The target is RNA pyrophosphohydrolase from Pseudovibrio.

Target sequence: MSKENAPTYIEAASVACVHNNQVLLIKRGLPPGEGLWAFPGGKVMPLESPEQAARRELLEETTLYAQDLKSWTVSYPSPEDCDVQYRIHVFTCNLMVGREEAASDAAELGWYSLEASMGLPLAPGMQQHLLNLFR

Starting minibinder sequence: SIERIMELLRRAVRAIIEFKKSPPGSEERKRYLNEAEEALGQAGSESNIETLRTIREELKNDPDRDSDDIQLQLDVVEKRLEELEERARQQ

Folding the sequences together gives this model.
Amino acid sequence: MSKENAPTYIEAASVACVHNNQVLLIKRGLPPGEGLWAFPGGKVMPLESPEQAARRELLEETTLYAQDLKSWTVSYPSPEDCDVQYRIHVFTCNLMVGREEAASDAAELGWYSLEASMGLPLAPGMQQHLLNLFR
Amino acid sequence: SIERIMELLRRAVRAIIEFKKSPPGSEERKRYLNEAEEALGQAGSESNIETLRTIREELKNDPDRDSDDIQLQLDVVEKRLEELEERARQQ
């Protein structure tokens, strides 16, 4: 099968919320990556842009509303030989409204410095994202 | 005007609260998110530091200031003020 017929990507979006030199991370409550820490996020739904998905998922998982979102990078965390391939549109956010609370599919959340975050069981690709976010 | 910005803030915050009550995946959830985005965008474009400072004081003096509604409006205003004041210091 040629690369033009490569597996369809599952489109996802996530958001790195930054405040006081800390980033908001959630502990995933469902596969893929159950028990691993990542930015809040999830699948892009039909008729939804990646930015809309990022704002929706942040609100659903953390009860925070993102007032600004800026495109940052795209991540491909799935192994090349995996049946399911994800394409994650990653945004940053510096203006959040509300009080954070783990909700929906998020088991836990917390604000972490770069150093503290390196002690967490991170989802694939998260270590590099965190290093890049704080440089 | 101050009255219009306050109406937009109330509309946005109501939409955020109703979003949280709505079933995941529902058309109402999508609609509420869109309402919040539109109202906050308009409020942001129509406001400035002076207007937001006035609104902050009115919200702090509201008899229902401890309600989720007023607290979310305050949070919006205070976060936007912080951003605008930081920009002003950097000029």
């Amino acid at each position: 099968m040629s690369k033009e017929n490569a597996p369809t990507y599952i489109e996802a979006a996530s958001v790195a919320c930054v405040h006081n030199n800390q980033v908001l991370l959630i502990k995933r409550g469902l596969p893929p990556g159950e028990g691993l820490w990542a930015f809040p996020g999830g699948k892009v739904m039909p008729l939804e842009s990646p930015e809309q998905a990022a704002r929706r998922e942040l609100l659903e998982e953390t009860t925070l509303y993102a007032q600004d979102l800026k495109s940052w990078t795209v991540s491909y965390p799935s192994p090349e030989d995996c049946d399911v391939q994800y394409r994650i549109h990653v945004f940053t956010c510096n203006l959040m409204v509300g009080r954070e609370e783990a909700a929906s599919d998020a088991a836990e959340l917390g604000w972490y410095s770069l150093e503290a975050s390196m002690g967490l069981p991170l989802a694939p690709g998260m270590q590099q994202h965190l290093l890049n976010l704080f440089r | 005007s101050i009255e219009r910005i306050m109406e937009l803030l109330r509309r946005a915050v109501r939409a955020i609260i109703e979003f949280k009550k709505s079933p995941p995946g529902s058309e109402e959830r999508k609609r509420y998110l869109n309402e919040a985005e539109e109202a906050l965008g308009q409020a942001g474009s129509e406001s400035n530091i002076e207007t937001l400072r006035t609104i902050r004081e009115e919200l702090k003096n509201d008899p229902d200031r401890d309600s989720d509604d007023i607290q979310l409006q305050l949070d919006v205003v205070e976060k936007r003020l912080e951003e605008l004041e930081e920009r002003a210091r950097q000029q």

All structures and outcomes here are computed predictions, and none has been checked by experiment.

## Mutant 1: I16Y, R29M, N34Q, D75I

In the starting binder, our first template, I16 rests on target Y65, R29 forms a salt bridge with target E60, and N34 grazes target Q52. Binder D75 lies against target V97 and hydrogen-bonds to the backbone of target G98. Should these mutations be made, predicted recognition deteriorates sharply. The mutant cannot be placed reliably on the target, and no single mutation can be blamed.

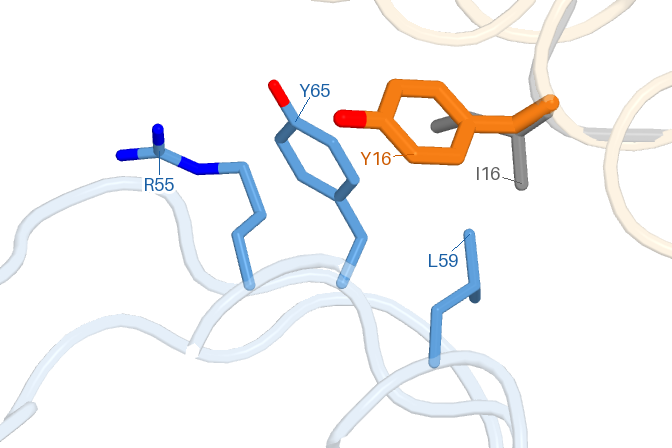
I16Y near target R55, L59 and Y65, with the mutant laid onto the template's pose (old side chain gray, new one orange, target residues blue). Throughout, dashed lines are the polar contacts of just the one model drawn; only those that persist from model to model count as bonds in the text.

## Mutant 2: E83K

Binder E83, on helix 4, only brushes target L95. If the binder is given E83K, it is expected to bind better, and this becomes the template. The lysine lies against L95 and forms a salt bridge with target D68. Replacing a negative charge with a positive one near that aspartate probably explains the gain.

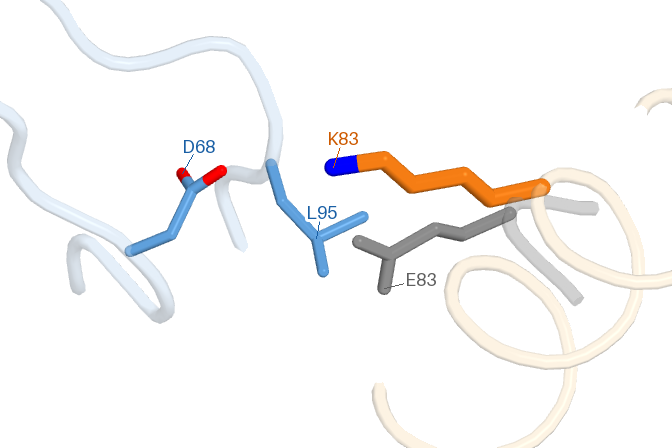
E83K with target D68 and L95.

## Mutant 3: A36W, R80A

Binder A36, on helix 2, sits against target Y65, while R80, on helix 4, lightly contacts target L95. In this mutant, modelled recognition is much poorer, and no dependable binding arrangement emerges. Tryptophan may be too bulky for the space alanine occupies, although removing the arginine could also matter.

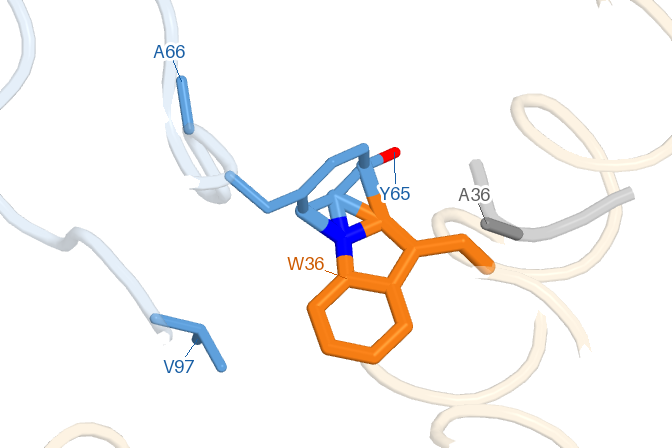
A36W with target Y65, A66 and V97.

## Mutant 4: R29K

Binder R29, on helix 2, pairs its charge with target E60. With R29K, binding drops, per the model, and the template stays. Lysine still touches E60, and binder K20 picks up contact with target T63, but the salt bridge is gone. The shorter lysine probably presents its charge to E60 less well than arginine does.

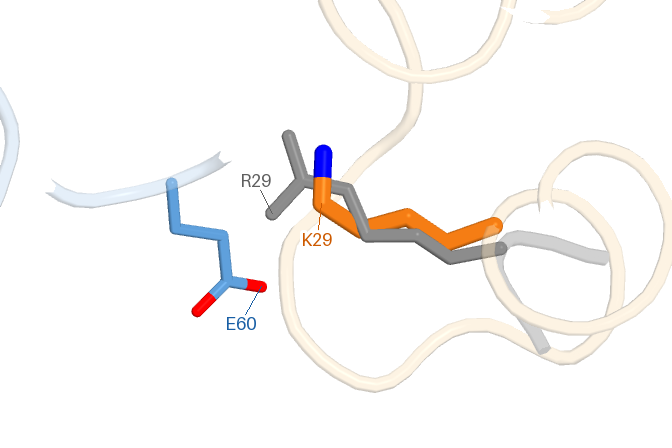
R29K with target E60.

## Mutant 5: R29K, L33F, G44K, Q71A

On binder helix 2, R29 pairs with target E60, and L33 lies against target R55, R56 and Y65. Binder G44 (helix 2) and Q71 (helix 4) make no lasting target contact. Should these mutations be made, predicted recognition improves, and all four enter the template.

Binder K44 forms a salt bridge with target D68, and F33 lies on target R55 and R56. Binder K29 again touches target E60 without a salt bridge, while A71 stays off the target. Nearby, binder E37 trades a backbone hydrogen bond with target Y65 for another hydrogen bond to that residue and no longer sits near the like charge of target E51; binder A36 loses contact with Y65. Since R29K alone is unfavorable, the other mutations probably outweigh it, with G44K and L33F the plausible contributors.

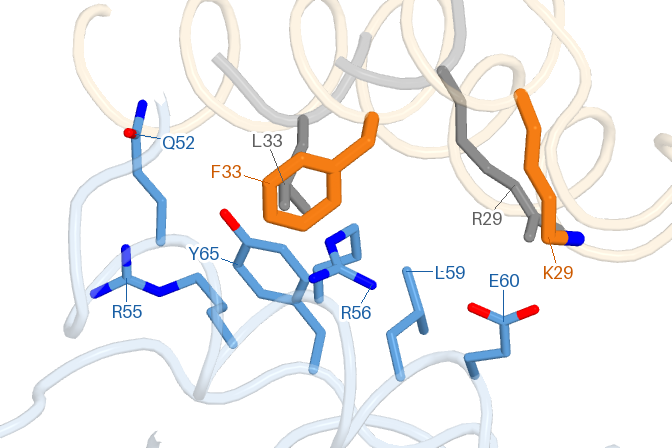
L33F and R29K with target Q52, R55, R56, L59, E60 and Y65.

## Mutant 6: P24Y, E37D, L40V, K83L

Binder P24, in a loop, grazes target E60. On helix 2, E37 forms a salt bridge with target R55 and a hydrogen bond with target Y65, on which binder L40 also rests. Binder K83 here contacts target L95. Given these mutations, the binder is expected to bind far worse.

Yet D37 keeps both polar interactions, V40 and L83 keep their partners, and Y24 touches target E60 and S104 and hydrogen-bonds to target D105. The contacts do not explain so large a loss.

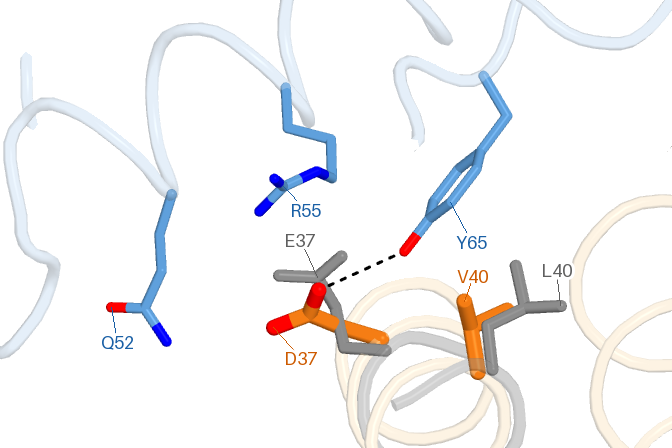
E37D and L40V with target Q52, R55 and Y65.

## Mutant 7: K21E, R87E

Binder K21, on helix 1, has no regular target partner, and R87, on helix 4, just reaches target D68. In this mutant, modelled recognition is better, so both mutations are carried forward. Neither glutamate makes a stable target contact. A change in the binder's overall charge or helix stability might help, but the interface offers no direct explanation.

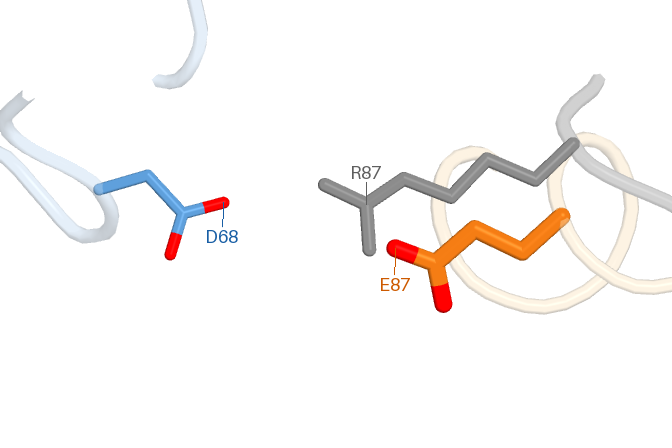
R87E with target D68.

## Mutant 8: F19R, K83S

Binder F19, on helix 1, nestles against target R56, L59 and E60. Binder K83 touches target L95 and forms a salt bridge with target D68. With both replaced, binding falls steeply, per the model, and the binder's placement becomes uncertain. Arginine probably suits the surface around target L59 and the positive R56 poorly, while serine cannot supply the salt bridge. Either could account for the loss.

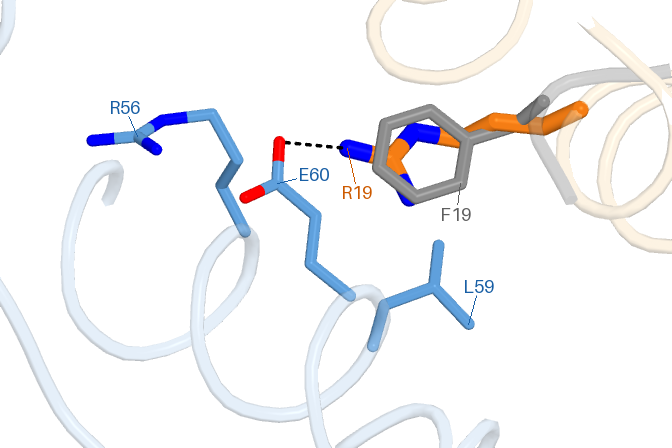
F19R with target R56, L59 and E60.

## Mutant 9: E7S, A12G

Binder E7 and A12 sit on helix 1, without sustained target contact. Should both be mutated, predicted recognition improves, and this mutant becomes the template.

The new residues also stay off the target. Elsewhere, binder F33 gains contact with target Q52, binder E37 switches its hydrogen bond from target Y65 to Q52, and binder K79 leaves target L95. A small repositioning of the helices may be responsible, though it cannot be assigned to either mutation.

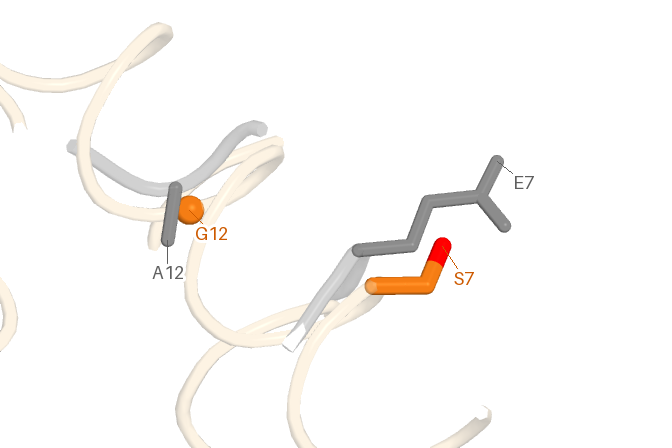
E7S and A12G, with no target residue near enough to draw.

## Mutant 10: F19L, E37D

Binder F19 covers target R56, L59 and E60, while binder E37 hydrogen-bonds to target Q52 and pairs with target R55. If the binder is given F19L and E37D, it is predicted to bind much worse, with no trustworthy bound structure. Both mutations preserve the general chemistry but shrink the side chain, suggesting that size or reach matters in at least one position.

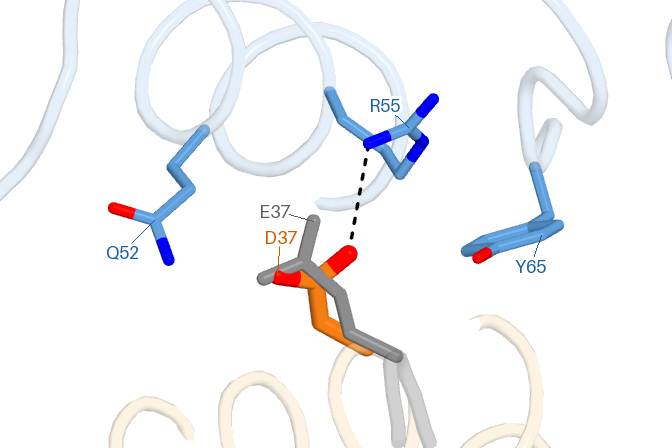
E37D with target Q52, R55 and Y65.

## Mutant 11: F19D, F33H, E37N, L72Y

Binder F19, F33 and E37 together engage the target helix bearing Q52, R55, R56, L59 and E60. Binder L72, on helix 4, skims target V97 and G98. In this mutant, computed recognition is far poorer, and the complex cannot be modelled with confidence. Making both phenylalanines polar while neutralizing E37 plausibly undermines packing and charge pairing together.

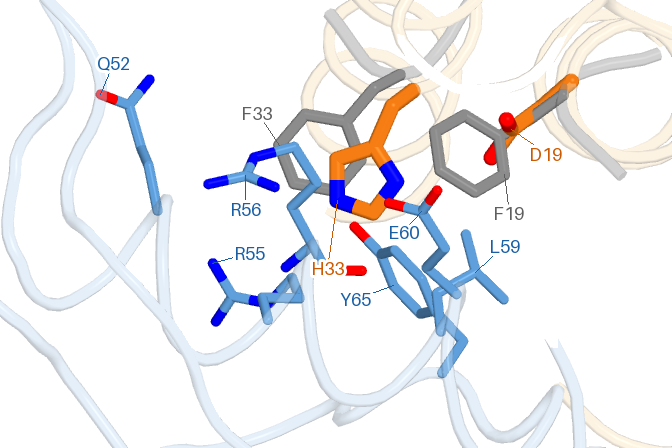
F33H and F19D, laid onto the template's pose, with target Q52, R55, R56, L59, E60 and Y65.

## Mutant 12: D75N, K79M

On binder helix 4, D75 and K79 both lean on target V97 and hydrogen-bond to the target backbone, at G98 and M96 respectively. With D75N and K79M, binding drops, per the model.

N75 preserves the aspartate's contacts. M79 touches target L95 and V97 but lacks the bond to M96, and binder F19 loses contact with target R56. The missing hydrogen bond is a likely cause.

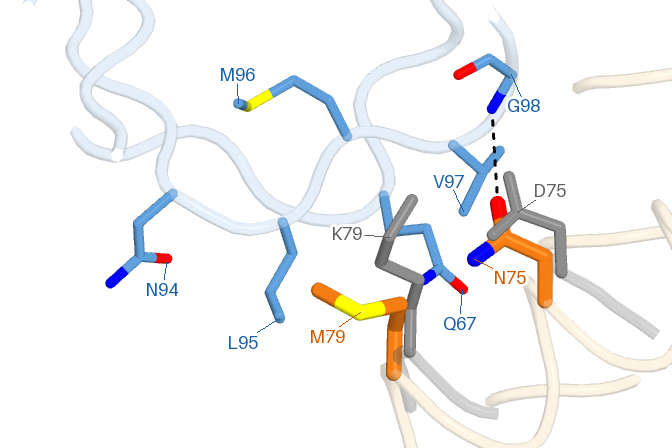
K79M and D75N with target Q67, N94, L95, M96, V97 and G98.

## Mutant 13: L72Q, K79E

Binder L72 has only glancing contact with target V97 and G98, while K79 engages V97 and the backbone of target M96. Should these mutations be made, predicted recognition deteriorates greatly.

Q72 settles against target V97, and E79 against target L95, without the backbone bond. Binder F19 loses target R56, binder F33 and E37 lose target Q52, and E37 bonds to target Y65 instead. Glutamate cannot donate lysine's hydrogen bond and may be repelled by target D68, perhaps shifting the whole binder.

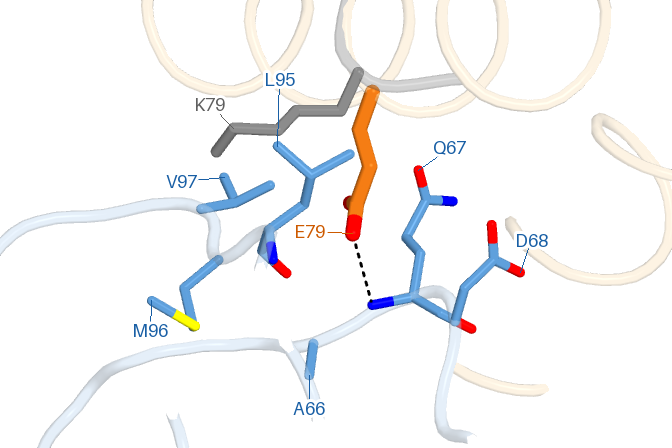
K79E, with the template laid onto the new pose, beside target A66, Q67, D68, L95, M96 and V97.

## Mutant 14: K79A

Here binder K79, the partner of target M96 and V97, changes alone. Given K79A, the binder is expected to bind worse. Alanine touches target L95 but retains neither of the lysine's contacts. Methionine, glutamate and alanine all lack the bond to M96, which supports the inference that a long hydrogen-bond donor is useful here.

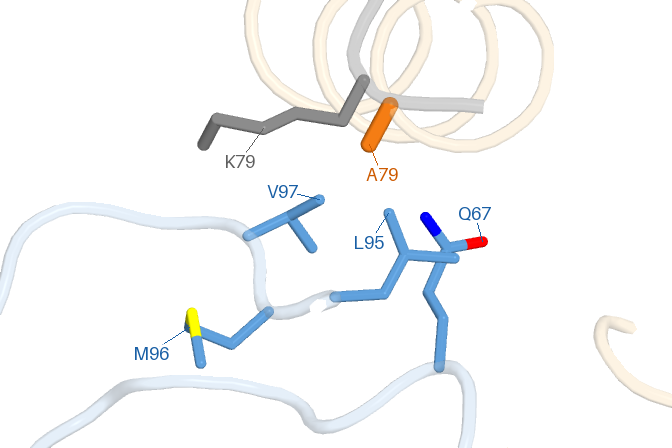
K79A with target Q67, L95, M96 and V97.

## Mutant 15: V76L

Binder V76, on helix 4, sits against target V97. In the V76L mutant, modelled recognition is essentially unchanged, and the template keeps valine. Leucine retains V97 and also reaches target Q67, but binder K79 loses its contact with V97. The gain and loss may cancel.

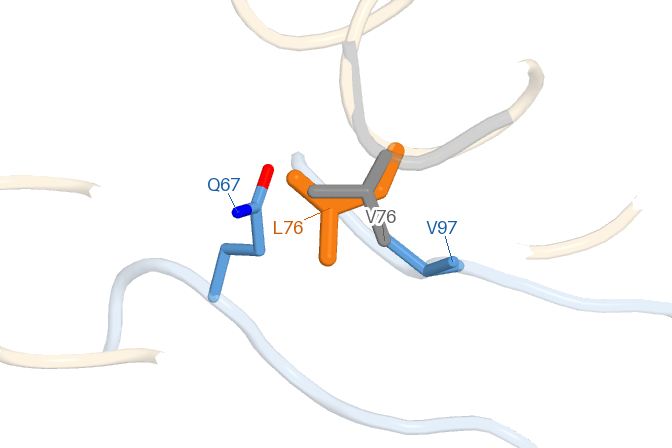
V76L with target Q67 and V97.

## Mutant 16: F33Y, S45E

On binder helix 2, F33 lies across target Q52, R55 and R56, while S45 has no consistent target partner. With F33Y and S45E, binding falls sharply, per the model.

Y33 stays on both arginines and hydrogen-bonds to the backbone of Q52; E45 remains off the target. These contacts leave the loss unexplained, although burying a hydroxyl or adding negative charge could carry a cost.

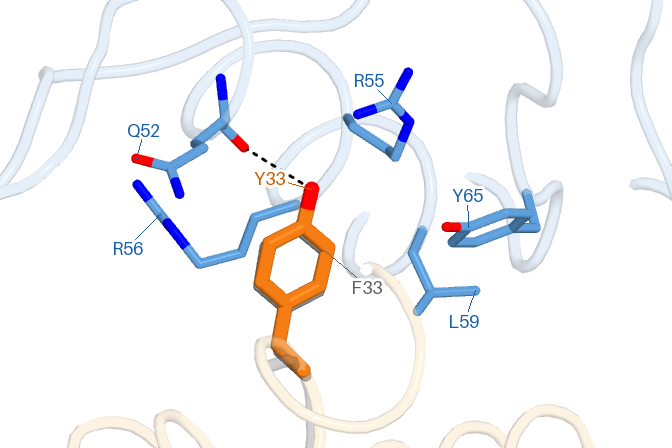
F33Y with target Q52, R55, R56, L59 and Y65.

## Mutant 17: F33W, L72M

Binder F33 contacts target Q52, R55 and R56, and binder L72 brushes target V97 and G98. Should both be mutated, predicted recognition deteriorates severely.

W33 keeps the arginines and reaches target L59 and Y65, but leaves Q52, which also loses its hydrogen bond with binder E37. M72 only grazes V97. The larger ring may disturb the local fit despite touching more of the target.

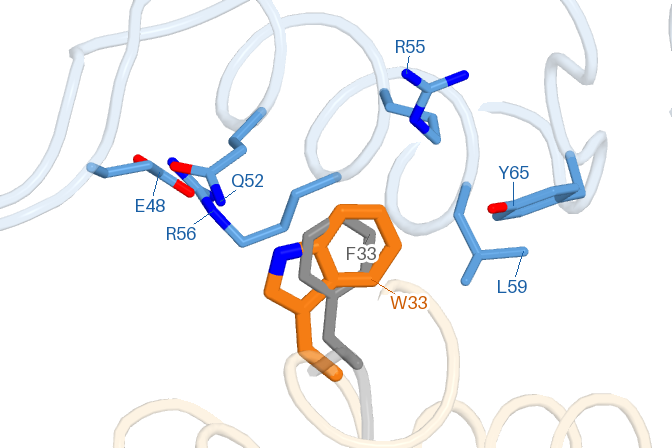
F33W with target E48, Q52, R55, R56, L59 and Y65.

## Mutant 18: E37A, K83Y

Binder E37 pairs with target R55 and hydrogen-bonds to target Q52; binder K83 pairs with target D68 and rests on target L95. Given E37A and K83Y, the binder is expected to bind far worse, and no reliable complex emerges. Neither replacement is charged, so losing salt bridges on both helices is a reasonable explanation.

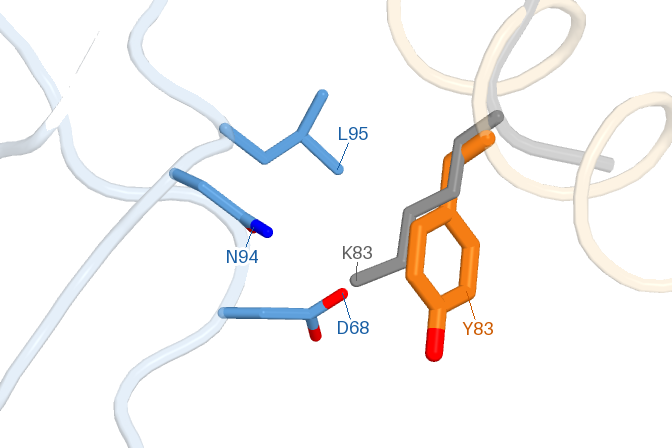
K83Y with target D68, N94 and L95.

## The final template

The best design is mutant 9, which is predicted to bind far better than the start. It carries E7S, A12G, K21E, R29K, L33F, G44K, Q71A, E83K and R87E, and its interface is modelled with confidence.

Final sequence: SIERIMSLLRRGVRAIIEFKESPPGSEEKKRYFNEAEEALGQAKSESNIETLRTIREELKNDPDRDSDDIALQLDVVEKRLEKLEEEARQQ

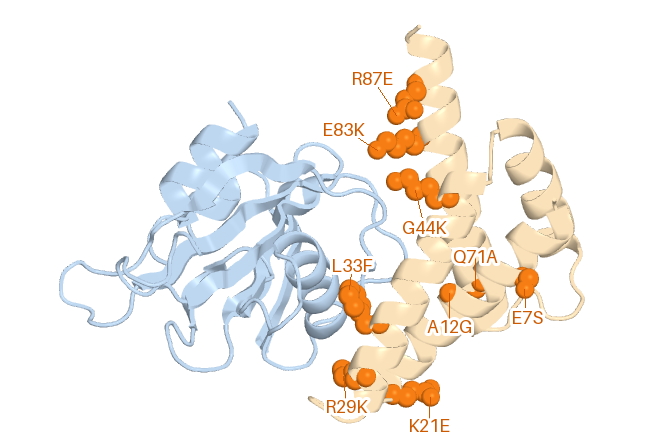
The final complex, with the target pale blue, the binder pale orange and side chains that differ from the start as orange spheres.

## What this target wants

Along the target helix from Q52 to E60, the predictions favor phenylalanine at binder positions 19 and 33, with glutamate at 37 to reach target R55 and Q52. Hydrophobic binder residues I16 and L40 cover target Y65, and binder K20 bonds to the backbone of target T63. At binder position 29, the only isolated comparison favors arginine opposite target E60, even though the final design carries lysine.

At the target loops, the predictions favor positive charge around D68, supplied by binder K44, R80 and K83; only the benefit of K83 is shown on its own. They also favor lysine at binder position 79 to donate a hydrogen bond to the backbone of target M96. Binder D75 bonds to the backbone of target G98, and either valine or leucine at binder position 76 serves against target V97.

The predictions argue against removing the donor at binder position 79. From combined mutations, and so less certainly, they also disfavor smaller or charged residues at 19, other rings at 33, bulk at 36, shorter or neutral residues at 37, and loss of the positive charge at 83.